User: What chemical problem does this site on a bacterial four helix bundle protein pose for a nanobody?
Target: MAGTIPERDWKIMKMASQNLLETFYKRINQQAIAILKEDTSSEHEKYLKLSQLMQNSNRMIGECFDDWRRSKLIVRLLALQHHGLLSPDLVDQLTEETQKTLKAFEEIRKEA
Starting nanobody: EVQLVESGGGLVQAGGSLRLSCVASGINFKHHLMAWYRQPPGNERDWVATILNNETLYADSVKGRFTVSRDNAKNTLYLQMNSLEPEDTATYYCWDGTNSIWGQGTLVTVSS

Modelled complex:
């Protein structure tokens, strides 16, 4: 019996993950630039904001990209979706069962 | 300005072959996640094939008949379509998943 995670979904997301990580880095770098350009912040405040940005970014990397294995794929997909890294066009490449699962979790989250 | 332009579509009889091209301009897509989609008349857009570097994946409906490839020197993505069937009739779109952009499409009509 095939596992609960279709092989196609795993292969697609394994292929896409490096591209998604680069997108994440770009977003973080843009936020860092915005912090550095703030007119109303002292240099000390800018340093603290950058430190916090890096700490949050490392946590998000752990949620979205670390420990890639088939048993964790749904959790990773949900984390990517939560952080705006999972485009609808990439989701279209996944199996219908996985697409329905992602939609169901999104609906539950909105009602809570 | 980043653009993807598809070409190579046309009218072909069942059993025939076509090669589609997608030329990228304004970017180097060498390491990009690239894909082909198709939209049959009156239907939603369906995934066809994905390529990153030398790794490829195909929808079940096209496995063994279609081959995606790229020529990085020409910044061009290809879709070789063999053993065409009337249900392959669609507008075919090139997708750059790294930049989240689409081409304008090229129409393929397969007559019986």

Reply: The site is largely helical and mixes greasy side chains (Ile12, Met15, Ala16, Leu90) with polar ones (Arg8, Asn19, Asp89, Gln93). A binder must cover the first kind without denying the second their hydrogen bonds. The nanobody starts with its framework Tyr37 and Trp102 bonded to target Asp89, and its Trp47 against target Arg8, Ile12 and Gln93. Numbering is sequential along each chain. All structures and outcomes here are predictions, with no binding measurements behind them.

User: With the starting design as the baseline, what does L52E+T98R do?

Reply: Predicted affinity falls sharply. Binder Leu52, in CDR2, lay against target Met15, and Thr98, in CDR3, hydrogen-bonded to target Asn19. Both become charged, but the variant has no reliable placement, so its contacts are unknown.

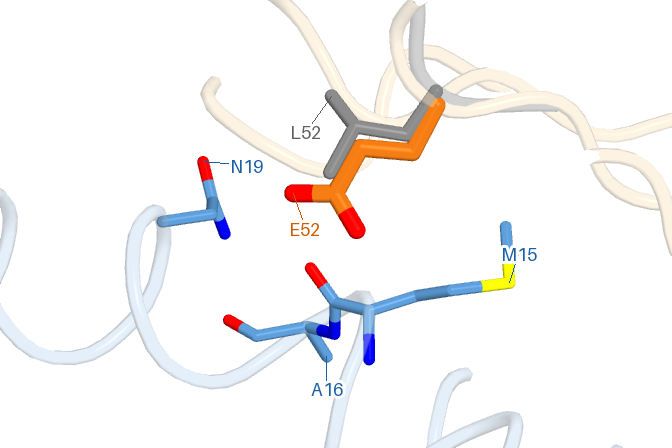
L52E overlaid on the baseline pose near Met15 and Asn19, with the old side chain gray, the new orange and target residues blue. These views use one predicted model apiece and draw its polar contacts as dashes; the text counts only contacts that most of the models share.

User: And L33F+W95I?

Reply: The modelled interaction gets much weaker. Binder Leu33, in CDR1, touched target Ala16, and Trp95, in CDR3, covered target Asp89. No dependable pose emerges. Isoleucine may be too small to replace the indole, though the two replacements cannot be separated.

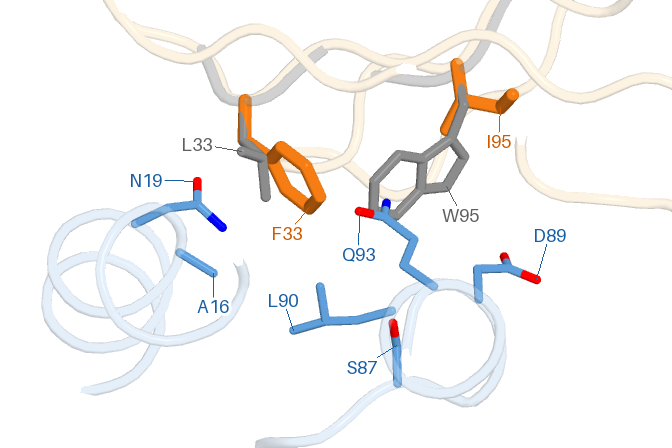
L33F+W95I overlaid on the baseline pose near Ala16, Asp89 and Leu90.

User: What about L57Y+T98S?

Reply: Predicted affinity decreases greatly, and the docking is uncertain. Binder Leu57, in CDR2, nestled among target Lys11, Ile12 and Met15, where tyrosine may be too bulky. Serine keeps the hydroxyl of Thr98 but drops its methyl.

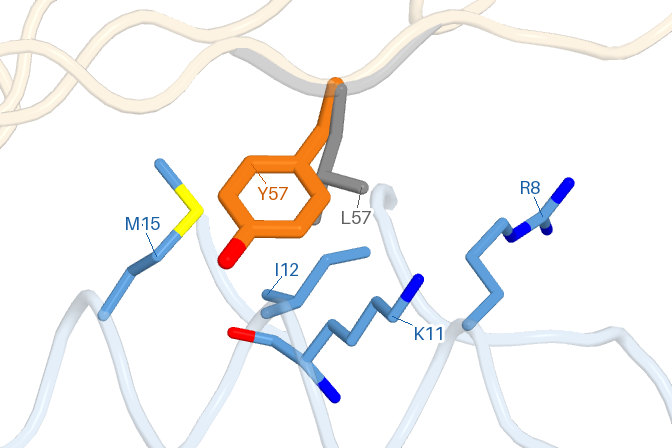
L57Y overlaid on the baseline pose beside Lys11, Ile12 and Met15.

User: How does T50N+L57M fare?

Reply: It is predicted to destabilize the complex severely, leaving no trustworthy pose. Binder Thr50, in CDR2, hydrogen-bonded to target Gln93. Asparagine could bond too, but with different geometry, while methionine swaps leucine's compact branch for a flexible chain.

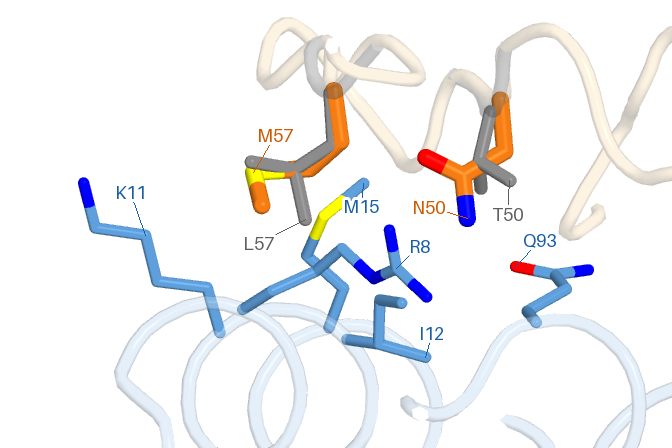
T50N+L57M overlaid on the baseline pose near Ile12, Met15 and Gln93.

User: Next is A35V+T50H.

Reply: Predicted affinity falls steeply, with no settled binding mode. Binder Ala35, in CDR1, only grazed target Gln93, the partner of Thr50. Enlarging both could crowd that glutamine.

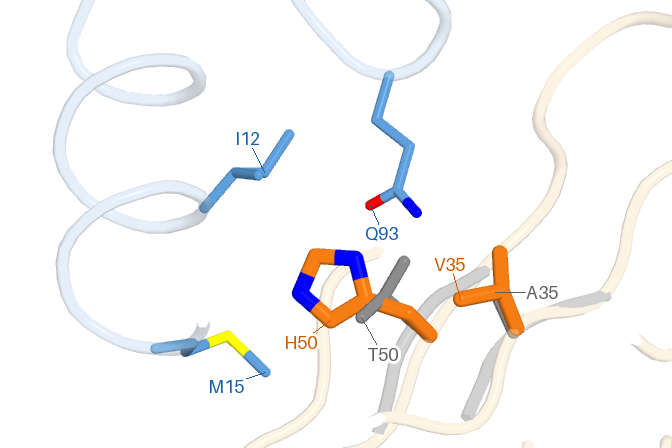
A35V+T50H overlaid on the baseline pose near Ile12 and Gln93.

User: What happens with L33R+G97P?

Reply: The modelled interaction gets far weaker, and the pose is doubtful. Arginine brings charge to the binder position facing nonpolar target Ala16. Proline restricts the CDR3 backbone where Gly97 brushed target Asn19. Either could be responsible.

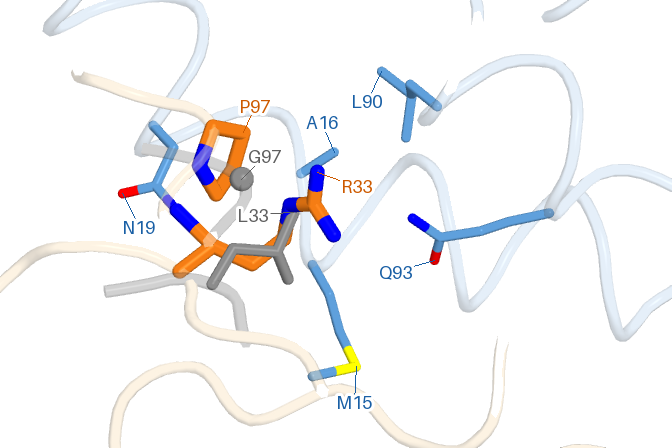
L33R+G97P with Ala16, Asn19 and Leu90.

User: And L52I+G97N?

Reply: Predicted affinity decreases sharply. Isoleucine moves the branch of the binder leucine that touched target Met15, and asparagine adds an amide near target Asn19. With no credible placement, the contacts do not explain so large a loss.

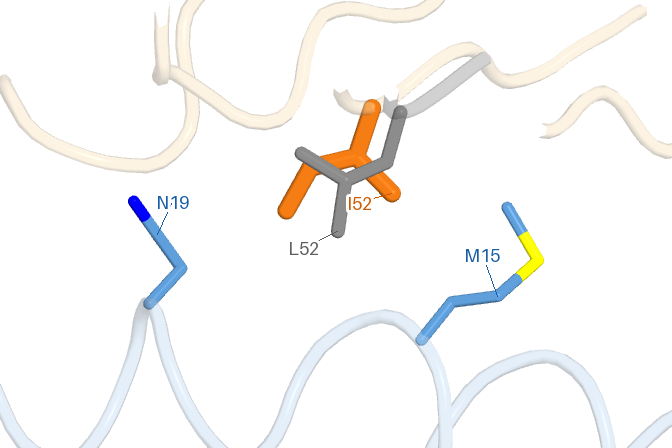
L52I beside Met15 and Asn19.

User: What does L33F+T50R give?

Reply: A large fall in predicted affinity, without a convincing pose. Phenylalanine enlarges the binder residue facing target Ala16, while a long, charged arginine replaces the short hydroxyl side chain that bonded to target Gln93 and may not fit there.

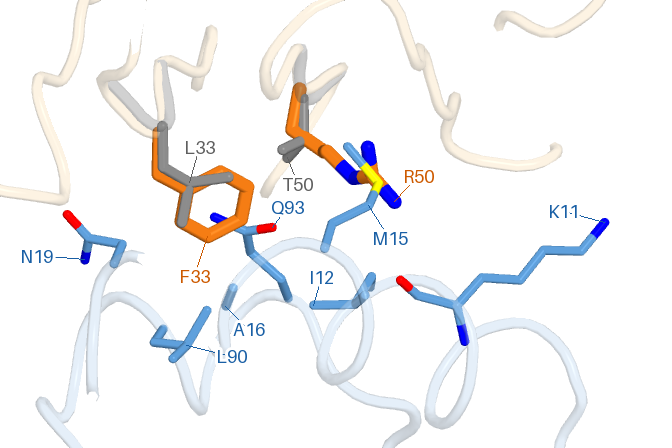
L33F+T50R overlaid on the baseline pose near Ile12, Ala16 and Gln93.

User: How about T50A+L52M?

Reply: The pair is predicted to destabilize the complex greatly, and its orientation is unresolved. Alanine cannot make the binder's Thr50 hydrogen bond to target Gln93, and methionine reshapes the greasy surface offered to target Met15.

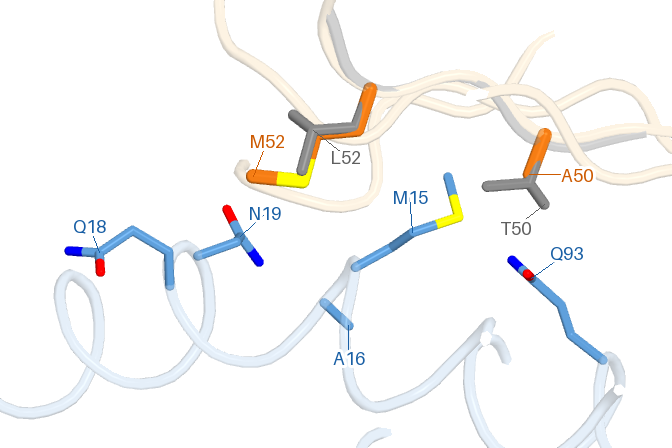
T50A+L52M overlaid on the baseline pose near Met15 and Gln93.

User: And T50S+W95Q?

Reply: The modelled interaction gets much weaker, again without a firm pose. Serine retains a hydroxyl for target Gln93, but glutamine lacks the broad ring that binder Trp95 laid against target Asp89, plausibly the bigger disturbance.

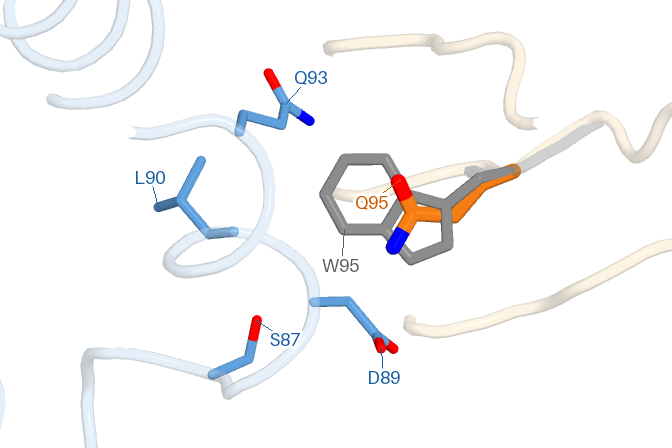
W95Q overlaid on the baseline pose near Asp89, Leu90 and Gln93.

User: What comes of L33F+L52K?

Reply: Predicted affinity rises, and this becomes the baseline. Where binder Leu33 reached only target Ala16, Phe33 also meets Met15 and Leu90. Lys52 keeps leucine's contact with target Met15 and adds a hydrogen bond to its backbone, combining a greasy stem with a polar tip. Binder Thr50 also gains contact with target Ile12. Phe33 appeared in two losing pairs, so its company evidently matters.

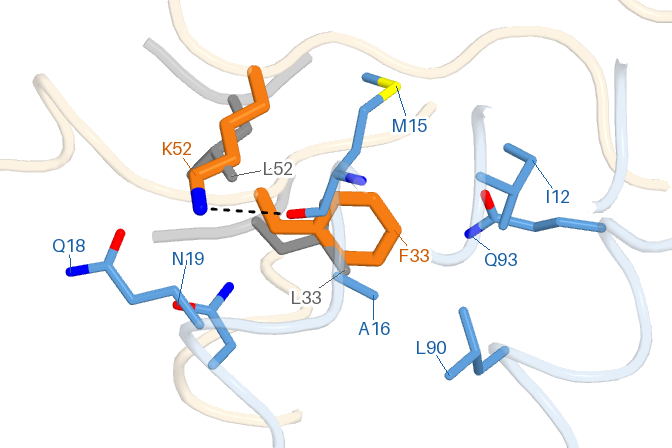
L33F+L52K with Met15, Ala16, Asn19 and Leu90.

User: From there, what does F33Y+T50N do?

Reply: Predicted affinity falls a long way, and no pose is secure. Tyrosine adds a hydroxyl to the binder ring lying among nonpolar target Met15, Ala16 and Leu90. Asparagine removes the threonine that served both target Ile12 and Gln93.

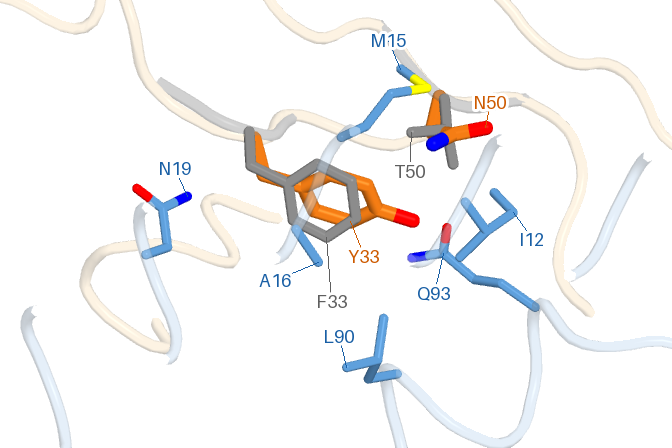
F33Y+T50N overlaid on the baseline pose near Ile12, Ala16, Leu90 and Gln93.

User: And Y58D+W95T?

Reply: They are predicted to destabilize the complex severely. Binder Tyr58, in CDR2, hardly reached target Arg8, and Trp95 covered target Asp89. The pose is unreliable, as with the earlier smaller residues at 95, suggesting that the indole matters.

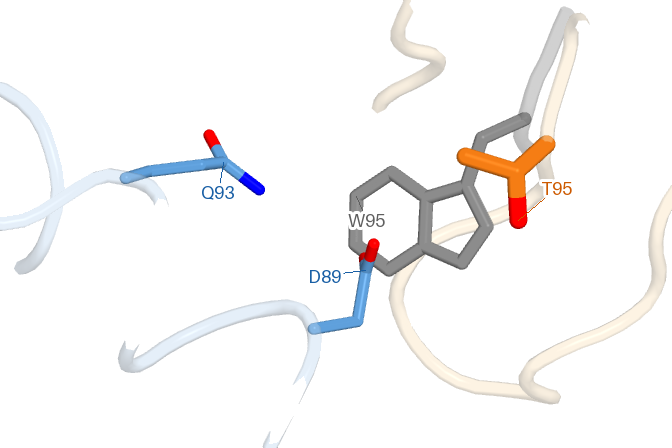
W95T beside Asp89 and Gln93.

User: What about K52L+A59D?

Reply: Predicted affinity decreases, though less drastically than in the other losing rounds. Binder Asp59, in CDR2, turns a marginal contact with target Arg8 into a salt bridge. Leu52 still touches target Met15 but loses the backbone hydrogen bond. That bond may be worth more than the bridge, or the aspartate may carry its own cost.

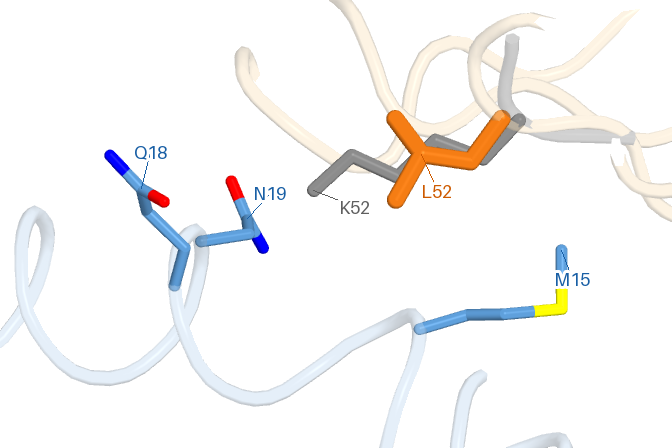
K52L beside Met15, Gln18 and Asn19.

User: How does A35K+E55K turn out?

Reply: The modelled interaction gets far weaker, with the placement in doubt. One lysine replaces the binder's small Ala35 near target Gln93. The other reverses the charge of Glu55, in CDR2, which rested against target Met15. Crowding, or repulsion from target Lys11, could contribute.

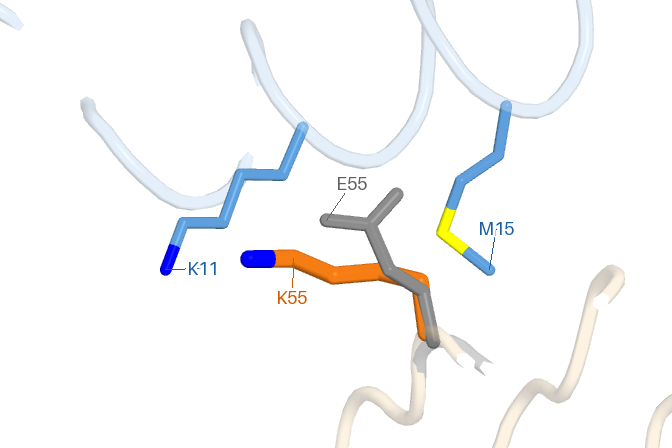
E55K overlaid on the baseline pose near Lys11 and Met15.

User: And F33W+K52R?

Reply: Predicted affinity falls heavily, and no clear pose results. Both binder residues keep their chemical class but grow. They shared target Met15, so the space there may not hold both an indole and a guanidinium.

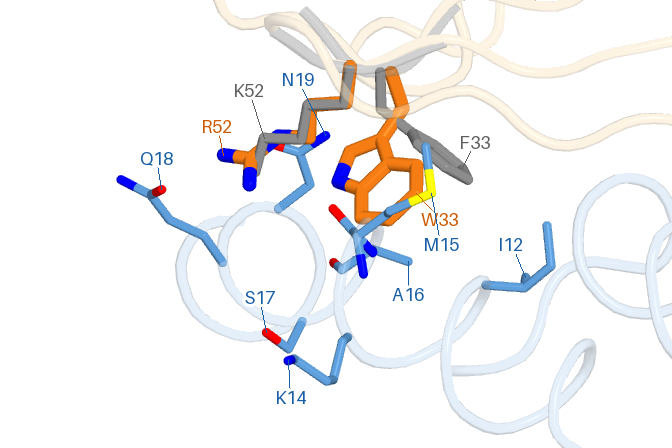
F33W+K52R overlaid on the baseline pose near Met15, Ala16 and Asn19.

User: What does G97L+T98Q do?

Reply: Predicted affinity increases, making this the baseline. Binder Gly97 had no consistent contact, whereas Leu97 reaches target Ala16, Leu20 and Leu90. Thr98 by now only skimmed target Asn19, and the longer Gln98 hydrogen-bonds to it. The backbone of binder His31 also bonds to Asn19, and Phe33 adds contacts with target Asn19 and Gln93. Added nonpolar cover and polar pairing may both help.

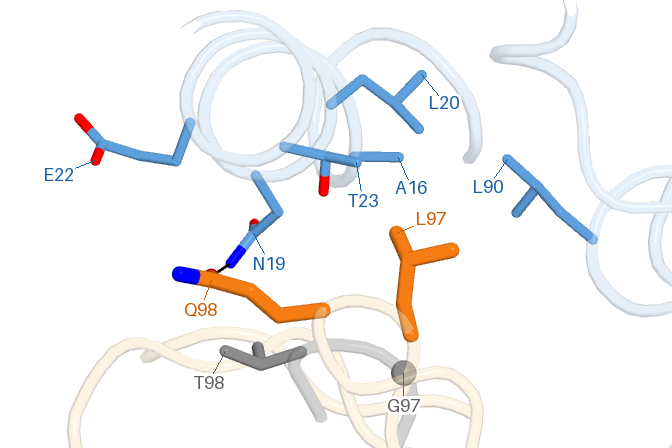
G97L+T98Q with Ala16, Asn19, Leu20 and Leu90.

User: Which design is best overall?

Reply: The one carrying L33F+L52K+G97L+T98Q. Its predicted affinity is far above the start's, though confidence in the modelled interface is only moderate.
Final nanobody: EVQLVESGGGLVQAGGSLRLSCVASGINFKHHFMAWYRQPPGNERDWVATIKNNETLYADSVKGRFTVSRDNAKNTLYLQMNSLEPEDTATYYCWDLQNSIWGQGTLVTVSS

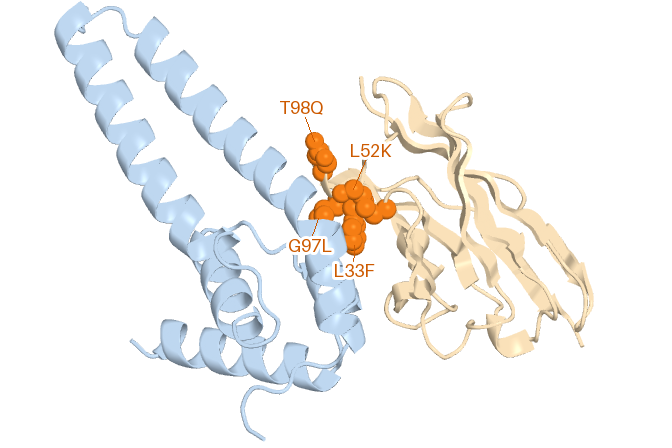
The final complex, with the target pale blue, the binder pale orange and side chains that differ from the start as orange spheres.

User: So what does this target want from a binder?

Reply: The predictions favor nonpolar cover ringed by hydrogen bonds. Binder Phe33 and Leu97 cover the target patch around Ala16 and Leu90, while Trp47 and Leu57 cover Ile12. Lys52 offers a long stem to target Met15 and a donor to its backbone and to Asn19, which Gln98 also engages. Short, hydroxyl-bearing Thr50 and framework Tyr37 bond to target Gln93, and the indoles of Trp95 and Trp102 lie against target Asp89.

They disfavor replacing binder Thr50 or Leu57, shrinking Trp95, enlarging Ala35, and putting a charged or larger residue in place of Phe33. A new salt bridge alone is no guarantee of a predicted gain. Because every round pairs two replacements, these are inferences about individual positions.